A glutamate is the only charged residue in an otherwise oily and mildly polar patch on the excisionase from Vibrionaceae. It sits at the end of a helix, close to a tryptophan and an isoleucine, and this is the surface our nanobody is modelled against. Every structure and outcome here is a computer prediction of binding, with nothing measured at the bench.

The target sequence is: MELLTLPANKWVGSNIVTATFGLTEEALNNYRQKVWQQGKHYLKIGTSGEASLRKAKIVYNIAEINTWIESYPQQ

The starting nanobody is: QVQLVESGGGLVQPGGSLRLSCAASRSLSDFLFMGWYRQAPGKERESVASHFGNSYTNYADSVKGRFTISRDNAKNTVYLQMNSLKPEDTAVYYCTTLDKDTLERSWGQGTQVTVSS

Here is the predicted structure of the unmutated complex.
Amino acid sequence: MELLTLPANKWVGSNIVTATFGLTEEALNNYRQKVWQQGKHYLKIGTSGEASLRKAKIVYNIAEINTWIESYPQQ
Amino acid sequence: QVQLVESGGGLVQPGGSLRLSCAASRSLSDFLFMGWYRQAPGKERESVASHFGNSYTNYADSVKGRFTISRDNAKNTVYLQMNSLKPEDTAVYYCTTLDKDTLERSWGQGTQVTVSS
């Protein structure tokens, strides 16, 4: 019997992305709204149960972001 | 708008080395990435080496271990060190950037690299 281990670092928090690229959280918000796709470049992870105001945690896939950087804009 | 000026191309024998430079008209901190692409006659332009943000680099499989991308932030310049050159490396090499704010892609005019006996 072995505990299944999931890949730990496929999706990272915004602090890793901002440090990697020298970006602000506001810039990340702009990219999410204008050019990035949920499910590919970022995910909104819902919080478990909520009583009132809920904020989704947002995680990012740096490999997909790098691919987007290299191809943008698509011809 | 950013101006990118490549230099360092030329004719070299197989096994030789060249170092390409790309001087940008603005701070390198303005860009998500700086990279080198190449285009051989009759072929599509392809990515060769990329420097993402502060630390990530990536290379095409065909150049790994032979080419090294680097940068000098004080000089607003990115470099491509090309070692162990092969005839199939013959191409026009282009420098490119992606602006953090505008998301505009910019390209230099290219520099010719020819690897021939």

Numbering runs sequentially along each chain, without an antibody scheme. At the start, the binder's CDR1 lies against a hydrophobic surface that includes the target's Trp68 and Ile69. CDR2 stretches from the target's Thr20 to that glutamate, Glu70, while CDR3 touches both the helices and the loops that follow them. Each candidate is made from, and compared with, the best design so far, which we call the template.

## Candidate 1: Positions 54 and 105

With N54Q+R105K, the modelled interface deteriorates sharply. In the template, the binder's Asn54 in CDR2 hydrogen-bonds to the target's backbone at Ala19 and Thr20, and its Arg105 in CDR3 to the backbone of Ile69, Glu70 and Tyr72. Both changes look conservative, yet the candidate has no reliable pose. Since they come together, neither can be blamed alone.

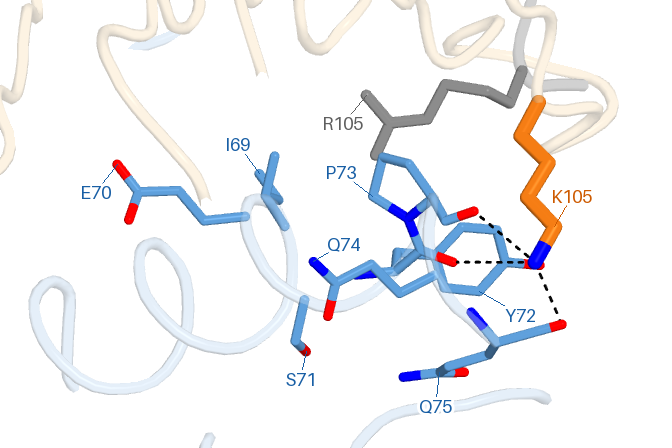
R105K beside the target's Ile69 through Gln75, with the old side chain in gray, the new one in orange and target residues in blue. Only one of the repeated predictions is pictured each time, with dashes for its possible hydrogen bonds; the discussion ignores those that don't recur across predictions.

## Candidate 2: Serine at 52

F52S makes the modelled interface deteriorate. The binder's Phe52, in CDR2, rests on the target's Asn66, Ile69 and Glu70. Serine instead touches Phe21 and hydrogen-bonds to Asn66, and although neighbouring residues gain contacts, CDR3 loses some. A small hydroxyl seems a poor substitute for a ring lying across the helix.

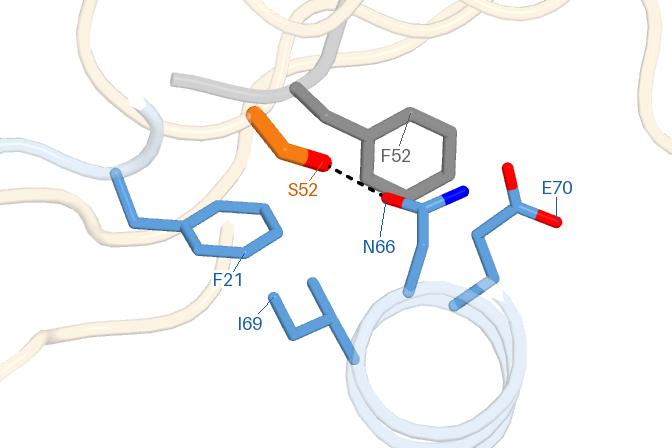
F52S with the target's Phe21, Asn66, Ile69 and Glu70.

## Candidate 3: Positions 33 and 53

The modelled interface improves with F33G+G53S, and this becomes the template. In CDR1, removing Phe33 gives up most of its contact with the target's Ile69. In CDR2, Ser53 settles against the target's Phe21, which glycine only grazed.

The surroundings shift too: the binder's Asn58 gains a hydrogen bond to Glu70 and its Arg105 reaches Pro73, while Asn54 loses its bonds to the target backbone. The pair may let the loops seat differently, but the credit can't be divided.

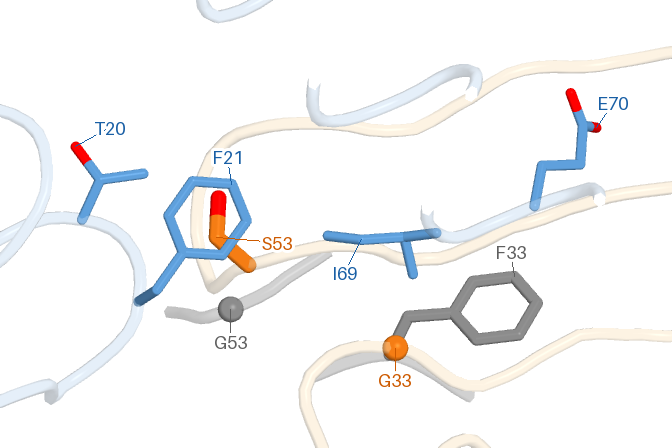
G53S and F33G near the target's Thr20, Phe21, Ile69 and Glu70.

## Candidate 4: Arginine at 58

N58R improves the modelled interface and is carried forward. The hydrogen bond from this CDR2 position to the target's Glu70 becomes a salt bridge, with the longer side chain also lying against the glutamate. Pairing opposite charges is the likely source of the gain.

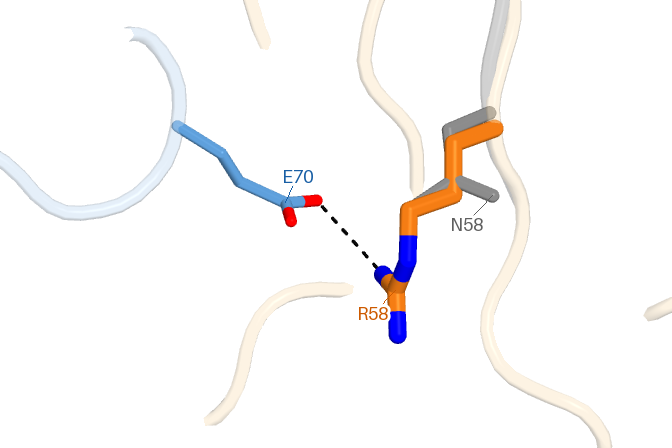
N58R and the target's Glu70.

## Candidate 5: Histidine at 100

After K100H, the modelled interface deteriorates badly. The binder's Lys100, in CDR3, lies along the target's Leu23 and hydrogen-bonds to the backbone of Phe21 and Gly22, while its own backbone bonds to Tyr31. Carbonyls at the end of a helix are good partners for a positive charge. Histidine, shorter and mostly neutral, probably can't serve them, and no dependable pose emerges.

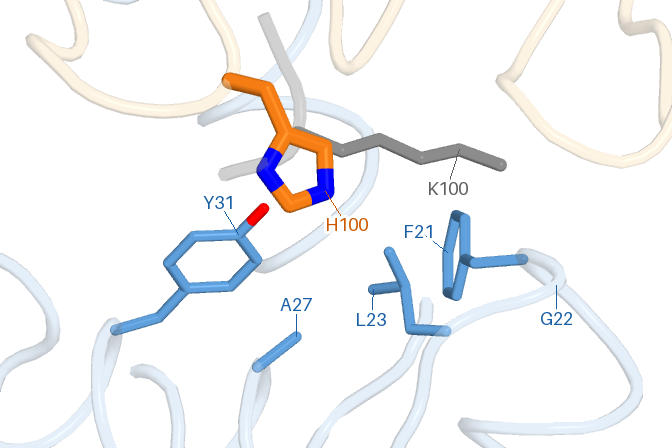
K100H among the target's Phe21, Gly22, Leu23, Ala27 and Tyr31.

## Candidate 6: Leucine at 105

R105L brings a steep deterioration in the modelled interface. Besides bonding to the target backbone around Glu70, the binder's Arg105 lies against Tyr72 and Pro73. Leucine offers a hydrophobic surface but no side-chain hydrogen-bond donor, which may be why the candidate finds no convincing placement.

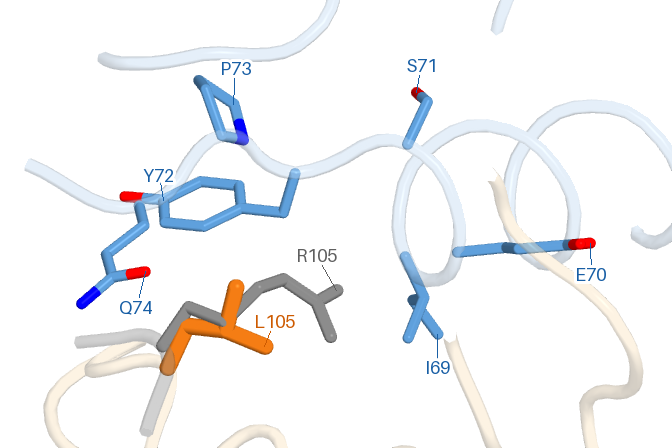
R105L alongside the target's Ile69 through Gln74.

## Candidate 7: Leucine at 54

The modelled interface deteriorates with N54L. In the current template, the binder's Asn54 nestles against the target's Thr20 and Phe21. Leucine keeps no stable contact with the target, and Arg105 slips away from Pro73. The bulkier side chain may not suit this part of CDR2, despite the hydrophobic neighbour.

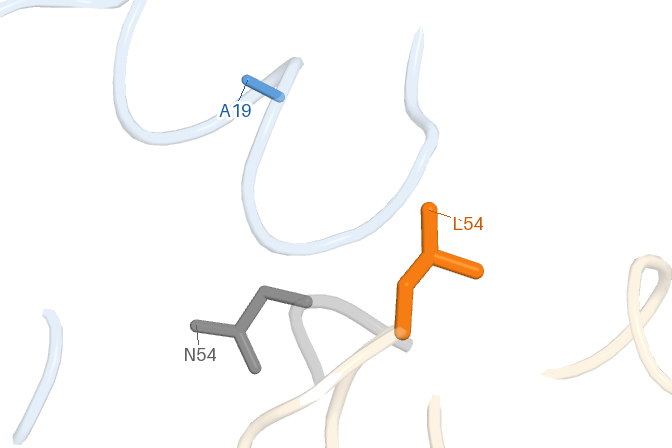
N54L near the target's Ala19, with the old binder overlaid on the new pose.

## Candidate 8: Isoleucine at 56

Y56I causes the modelled interface to deteriorate. The binder's Tyr56, in CDR2, leans on the target's Ile62, whereas isoleucine only skims Thr20, Ile62 and Asn66. The nearby Asn54 also loses touch with Phe21. This short, branched side chain appears to give up a contact without supplying a useful replacement.

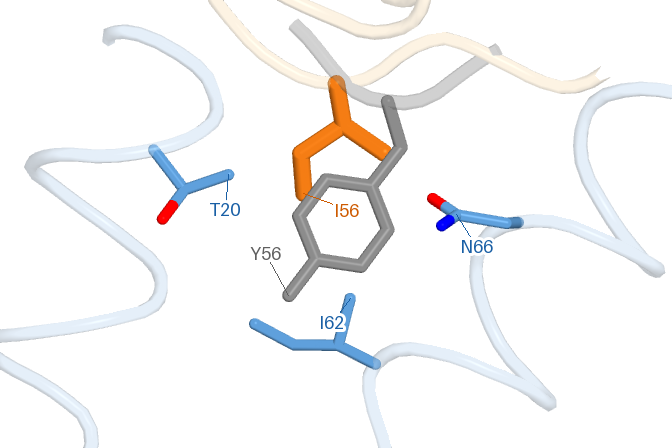
Y56I with the target's Thr20, Ile62 and Asn66.

## Candidate 9: Alanine at 50

With S50A, the modelled interface deteriorates. The binder's Ser50, in CDR2, both touches the target's Glu70 and hydrogen-bonds to it. Alanine keeps the touch but has no hydroxyl. No other contact changes, so the missing bond is the likely cost in this template.

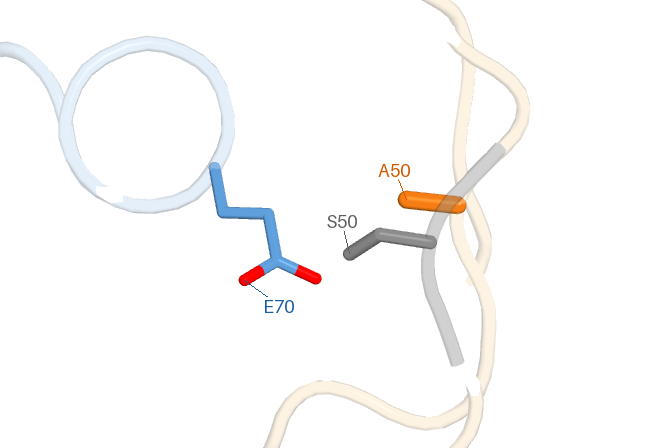
S50A next to the target's Glu70.

## Candidate 10: Positions 100 and 105

K100L+R105M leads to a severe deterioration of the modelled interface. Both positive CDR3 side chains turn hydrophobic, leaving neither able to bond to the target backbone, at Phe21 and Gly22 on one side or around Glu70 on the other. No trustworthy pose is found, and each change's share is unknown.

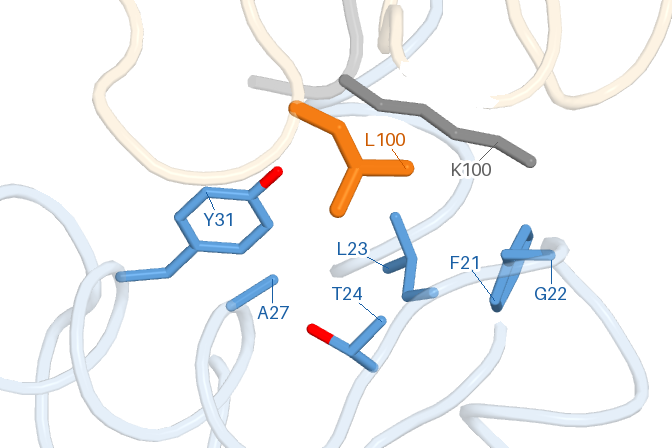
K100L among the target's Phe21 through Thr24, Ala27 and Tyr31.

## Candidate 11: Aspartate at 103

The modelled interface deteriorates greatly with L103D. The binder's Leu103, in CDR3, sits against the target's Tyr31, Val35 and Trp68. Aspartate would have to shed water to enter this oily spot, with no opposite charge to meet it, which plausibly explains why the candidate has no settled pose.

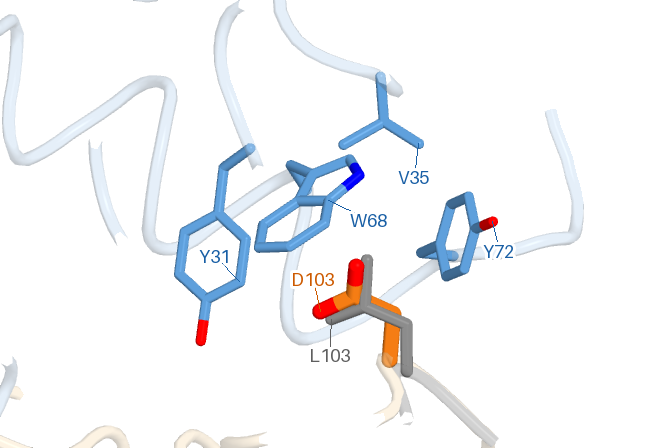
L103D with the target's Tyr31, Val35, Trp68 and Tyr72, the variant overlaid on the earlier design's pose.

## Candidate 12: Tryptophan at 105

Under R105W, the modelled interface deteriorates drastically, and no pose can be relied on. Tryptophan is large and can donate a hydrogen bond, but it is rigid and neutral. It probably can't imitate the way arginine's charged fork spans the target backbone at Ile69, Glu70 and Tyr72.

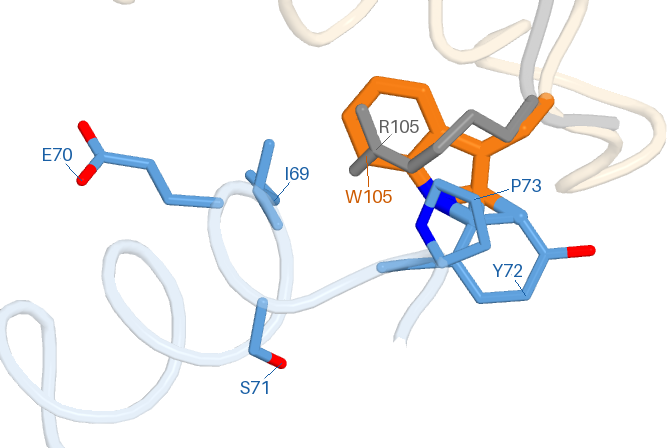
R105W beside the target's Ile69 through Pro73.

## Candidate 13: Glutamate at 56

Y56E improves the modelled interface, giving a new template. The binder trades tyrosine's contact with the target's Ile62 for a hydrogen bond to Asn66, something isoleucine could not offer. The binder's Arg58 now lies against Asn66 instead of Glu70, though its salt bridge survives, and Ser50 loses its hold on Glu70. A polar arrangement around Asn66 seems to outweigh these losses.

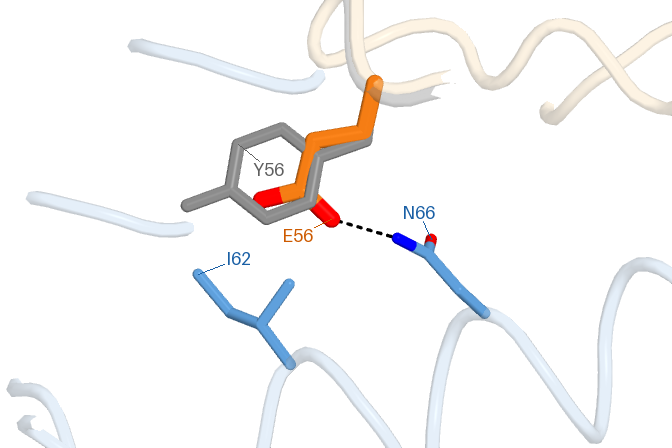
Y56E with the target's Ile62 and Asn66.

## Candidate 14: Isoleucine at 52

The modelled interface deteriorates on making F52I. Isoleucine still touches the target's Asn66 and Ile69, but misses Glu70. The binder's Ser50 regains its bond to Glu70, while Glu56 loses its bond to Asn66 and Asn54 leaves Thr20 and Phe21. Taken with the serine result, this suggests that the broad ring helps position CDR2.

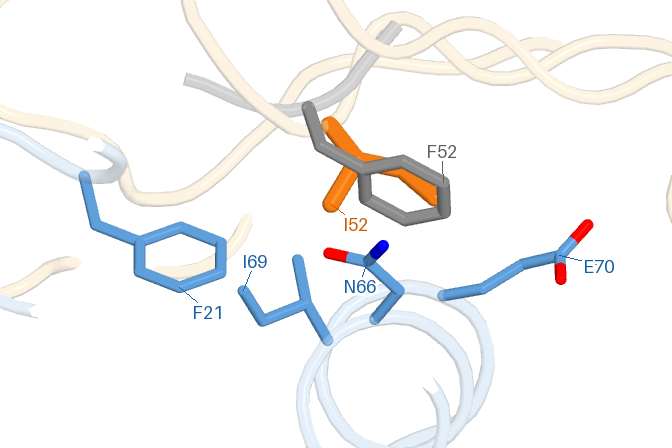
F52I with the target's Phe21, Asn66, Ile69 and Glu70.

## Candidate 15: Tryptophan at 100

K100W makes the modelled interface deteriorate markedly. Tryptophan keeps the contact with the target's Leu23 and the backbone bond to Tyr31, but the bonds to Phe21 and Gly22 disappear. The binder's Leu98 also comes away from Trp68. Covering Leu23 is apparently not enough without lysine's charged tip.

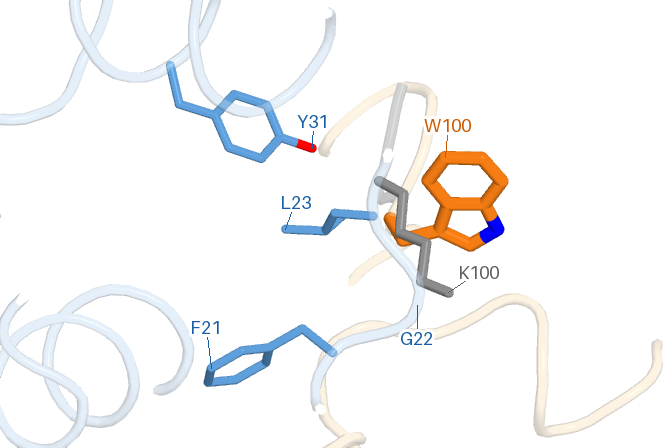
K100W near the target's Phe21, Gly22, Leu23 and Tyr31.

## Candidate 16: Methionine at 54

With N54M comes a large deterioration in the modelled interface. Like leucine, methionine fails to keep Asn54's contacts with the target's Thr20 and Phe21. The position seems to prefer a compact polar residue, though the contacts don't explain why this drop is so big.

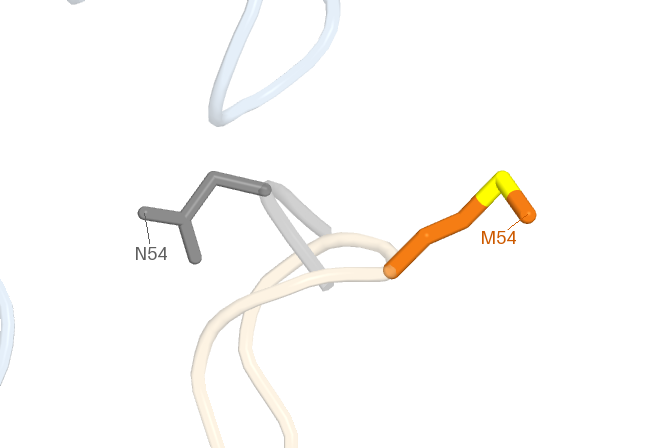
N54M, with the old binder overlaid on the new pose and no target residue near enough to draw.

## Candidate 17: Tyrosine at 98

The modelled interface deteriorates heavily with L98Y. In CDR3, tyrosine touches the same target residues as leucine: Trp68, Ile69 and Tyr72. The contacts therefore don't account for the result. Crowding by the larger ring is one possibility.

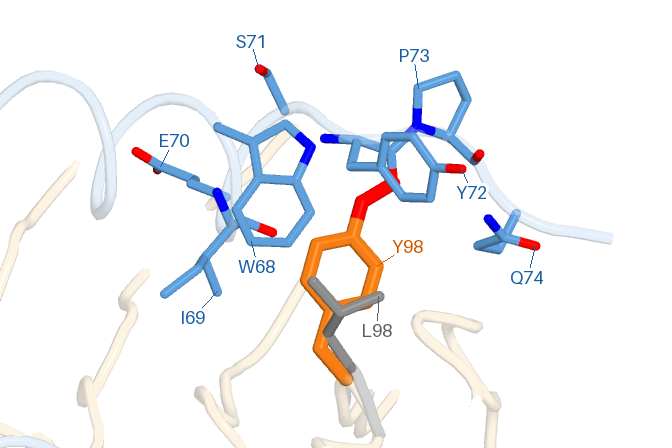
L98Y against the target's Trp68 through Gln74.

## Candidate 18: Tyrosine at 100

K100Y produces a major deterioration of the modelled interface, with no credible pose. Tyrosine has reach and a hydroxyl, but lacks the flexible chain and positive charge that lysine brings to the target's Phe21 and Gly22 backbone. The histidine and tryptophan results fit the same reading.

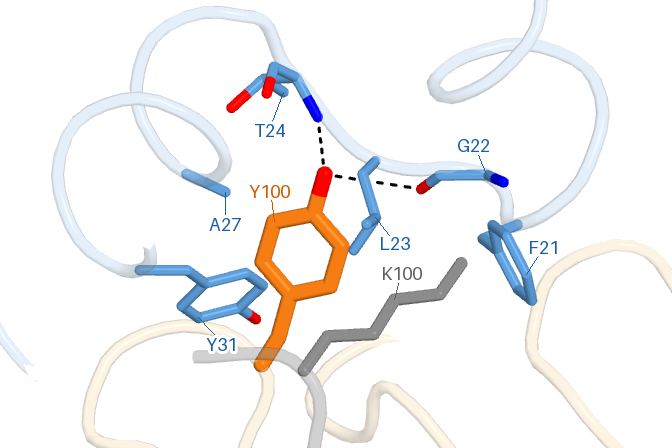
K100Y among the target's Phe21 through Thr24, Ala27 and Tyr31.

## Candidate 19: Alanine at 50, with Glu56 present

This time S50A leaves the modelled interface essentially unchanged, and the template stays. Since Y56E, the binder's Ser50 has only brushed the target's Glu70, and alanine simply rests against it. There is no hydrogen bond left to lose, which probably explains why the same change has different effects in different templates.

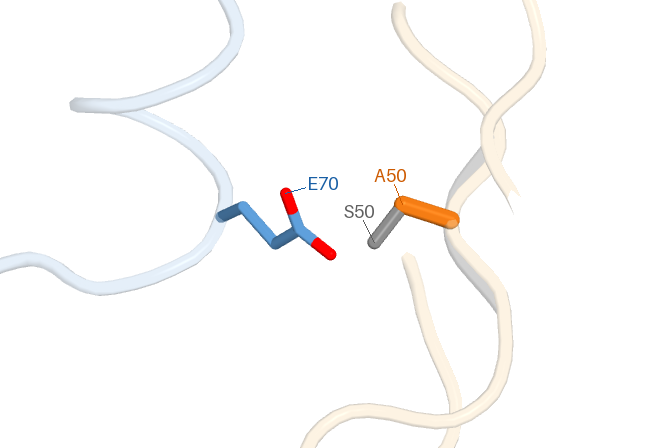
S50A beside the target's Glu70.

## What the target wants

The best design is candidate 13, carrying F33G+G53S+Y56E+N58R. Its modelled interface is greatly improved over the start, and its pose is predicted with confidence.

The final sequence is: QVQLVESGGGLVQPGGSLRLSCAASRSLSDFLGMGWYRQAPGKERESVASHFSNSETRYADSVKGRFTISRDNAKNTVYLQMNSLKPEDTAVYYCTTLDKDTLERSWGQGTQVTVSS

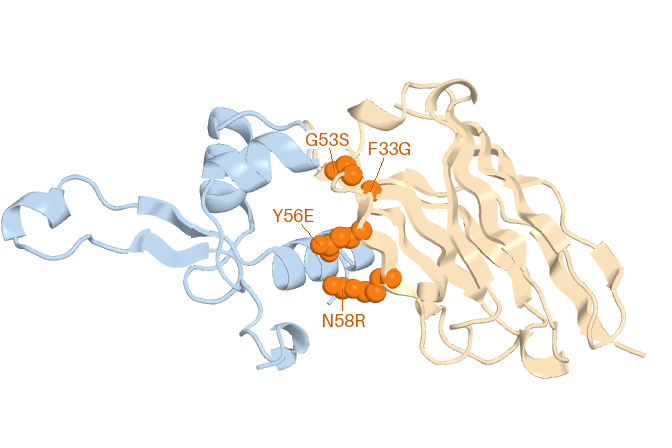
The whole final complex, with the target in pale blue, the binder in pale orange and side chains that differ from the start as orange spheres.

The predictions favor keeping CDR3's positive anchors: Lys100 for the target's backbone at Phe21 and Gly22, and Arg105 for its backbone at Ile69, Glu70 and Tyr72. Every candidate that alters either fares much worse. They also favor the binder's Leu98 and Leu103 on the hydrophobic surface around the target's Trp68, where Leu32 sits too, though it is never varied. Avoid tyrosine's bulk at 98 and a negative charge at 103.

In CDR2, the predictions favor Phe52 across the target helix, compact Asn54 beside Thr20 and Phe21, Glu56 bonding to Asn66, and Arg58 pairing with Glu70. Gly33 and Ser53 are supported only as a pair, and the hydroxyl at 50 appears to matter only when it bonds to Glu70. Avoid shrinking the ring at 52 or putting aliphatic side chains at 54 or 56. Overall, the models favor well-fitted hydrophobic residues on the oily patch, with polar partners for the target's exposed backbone, Asn66 and Glu70.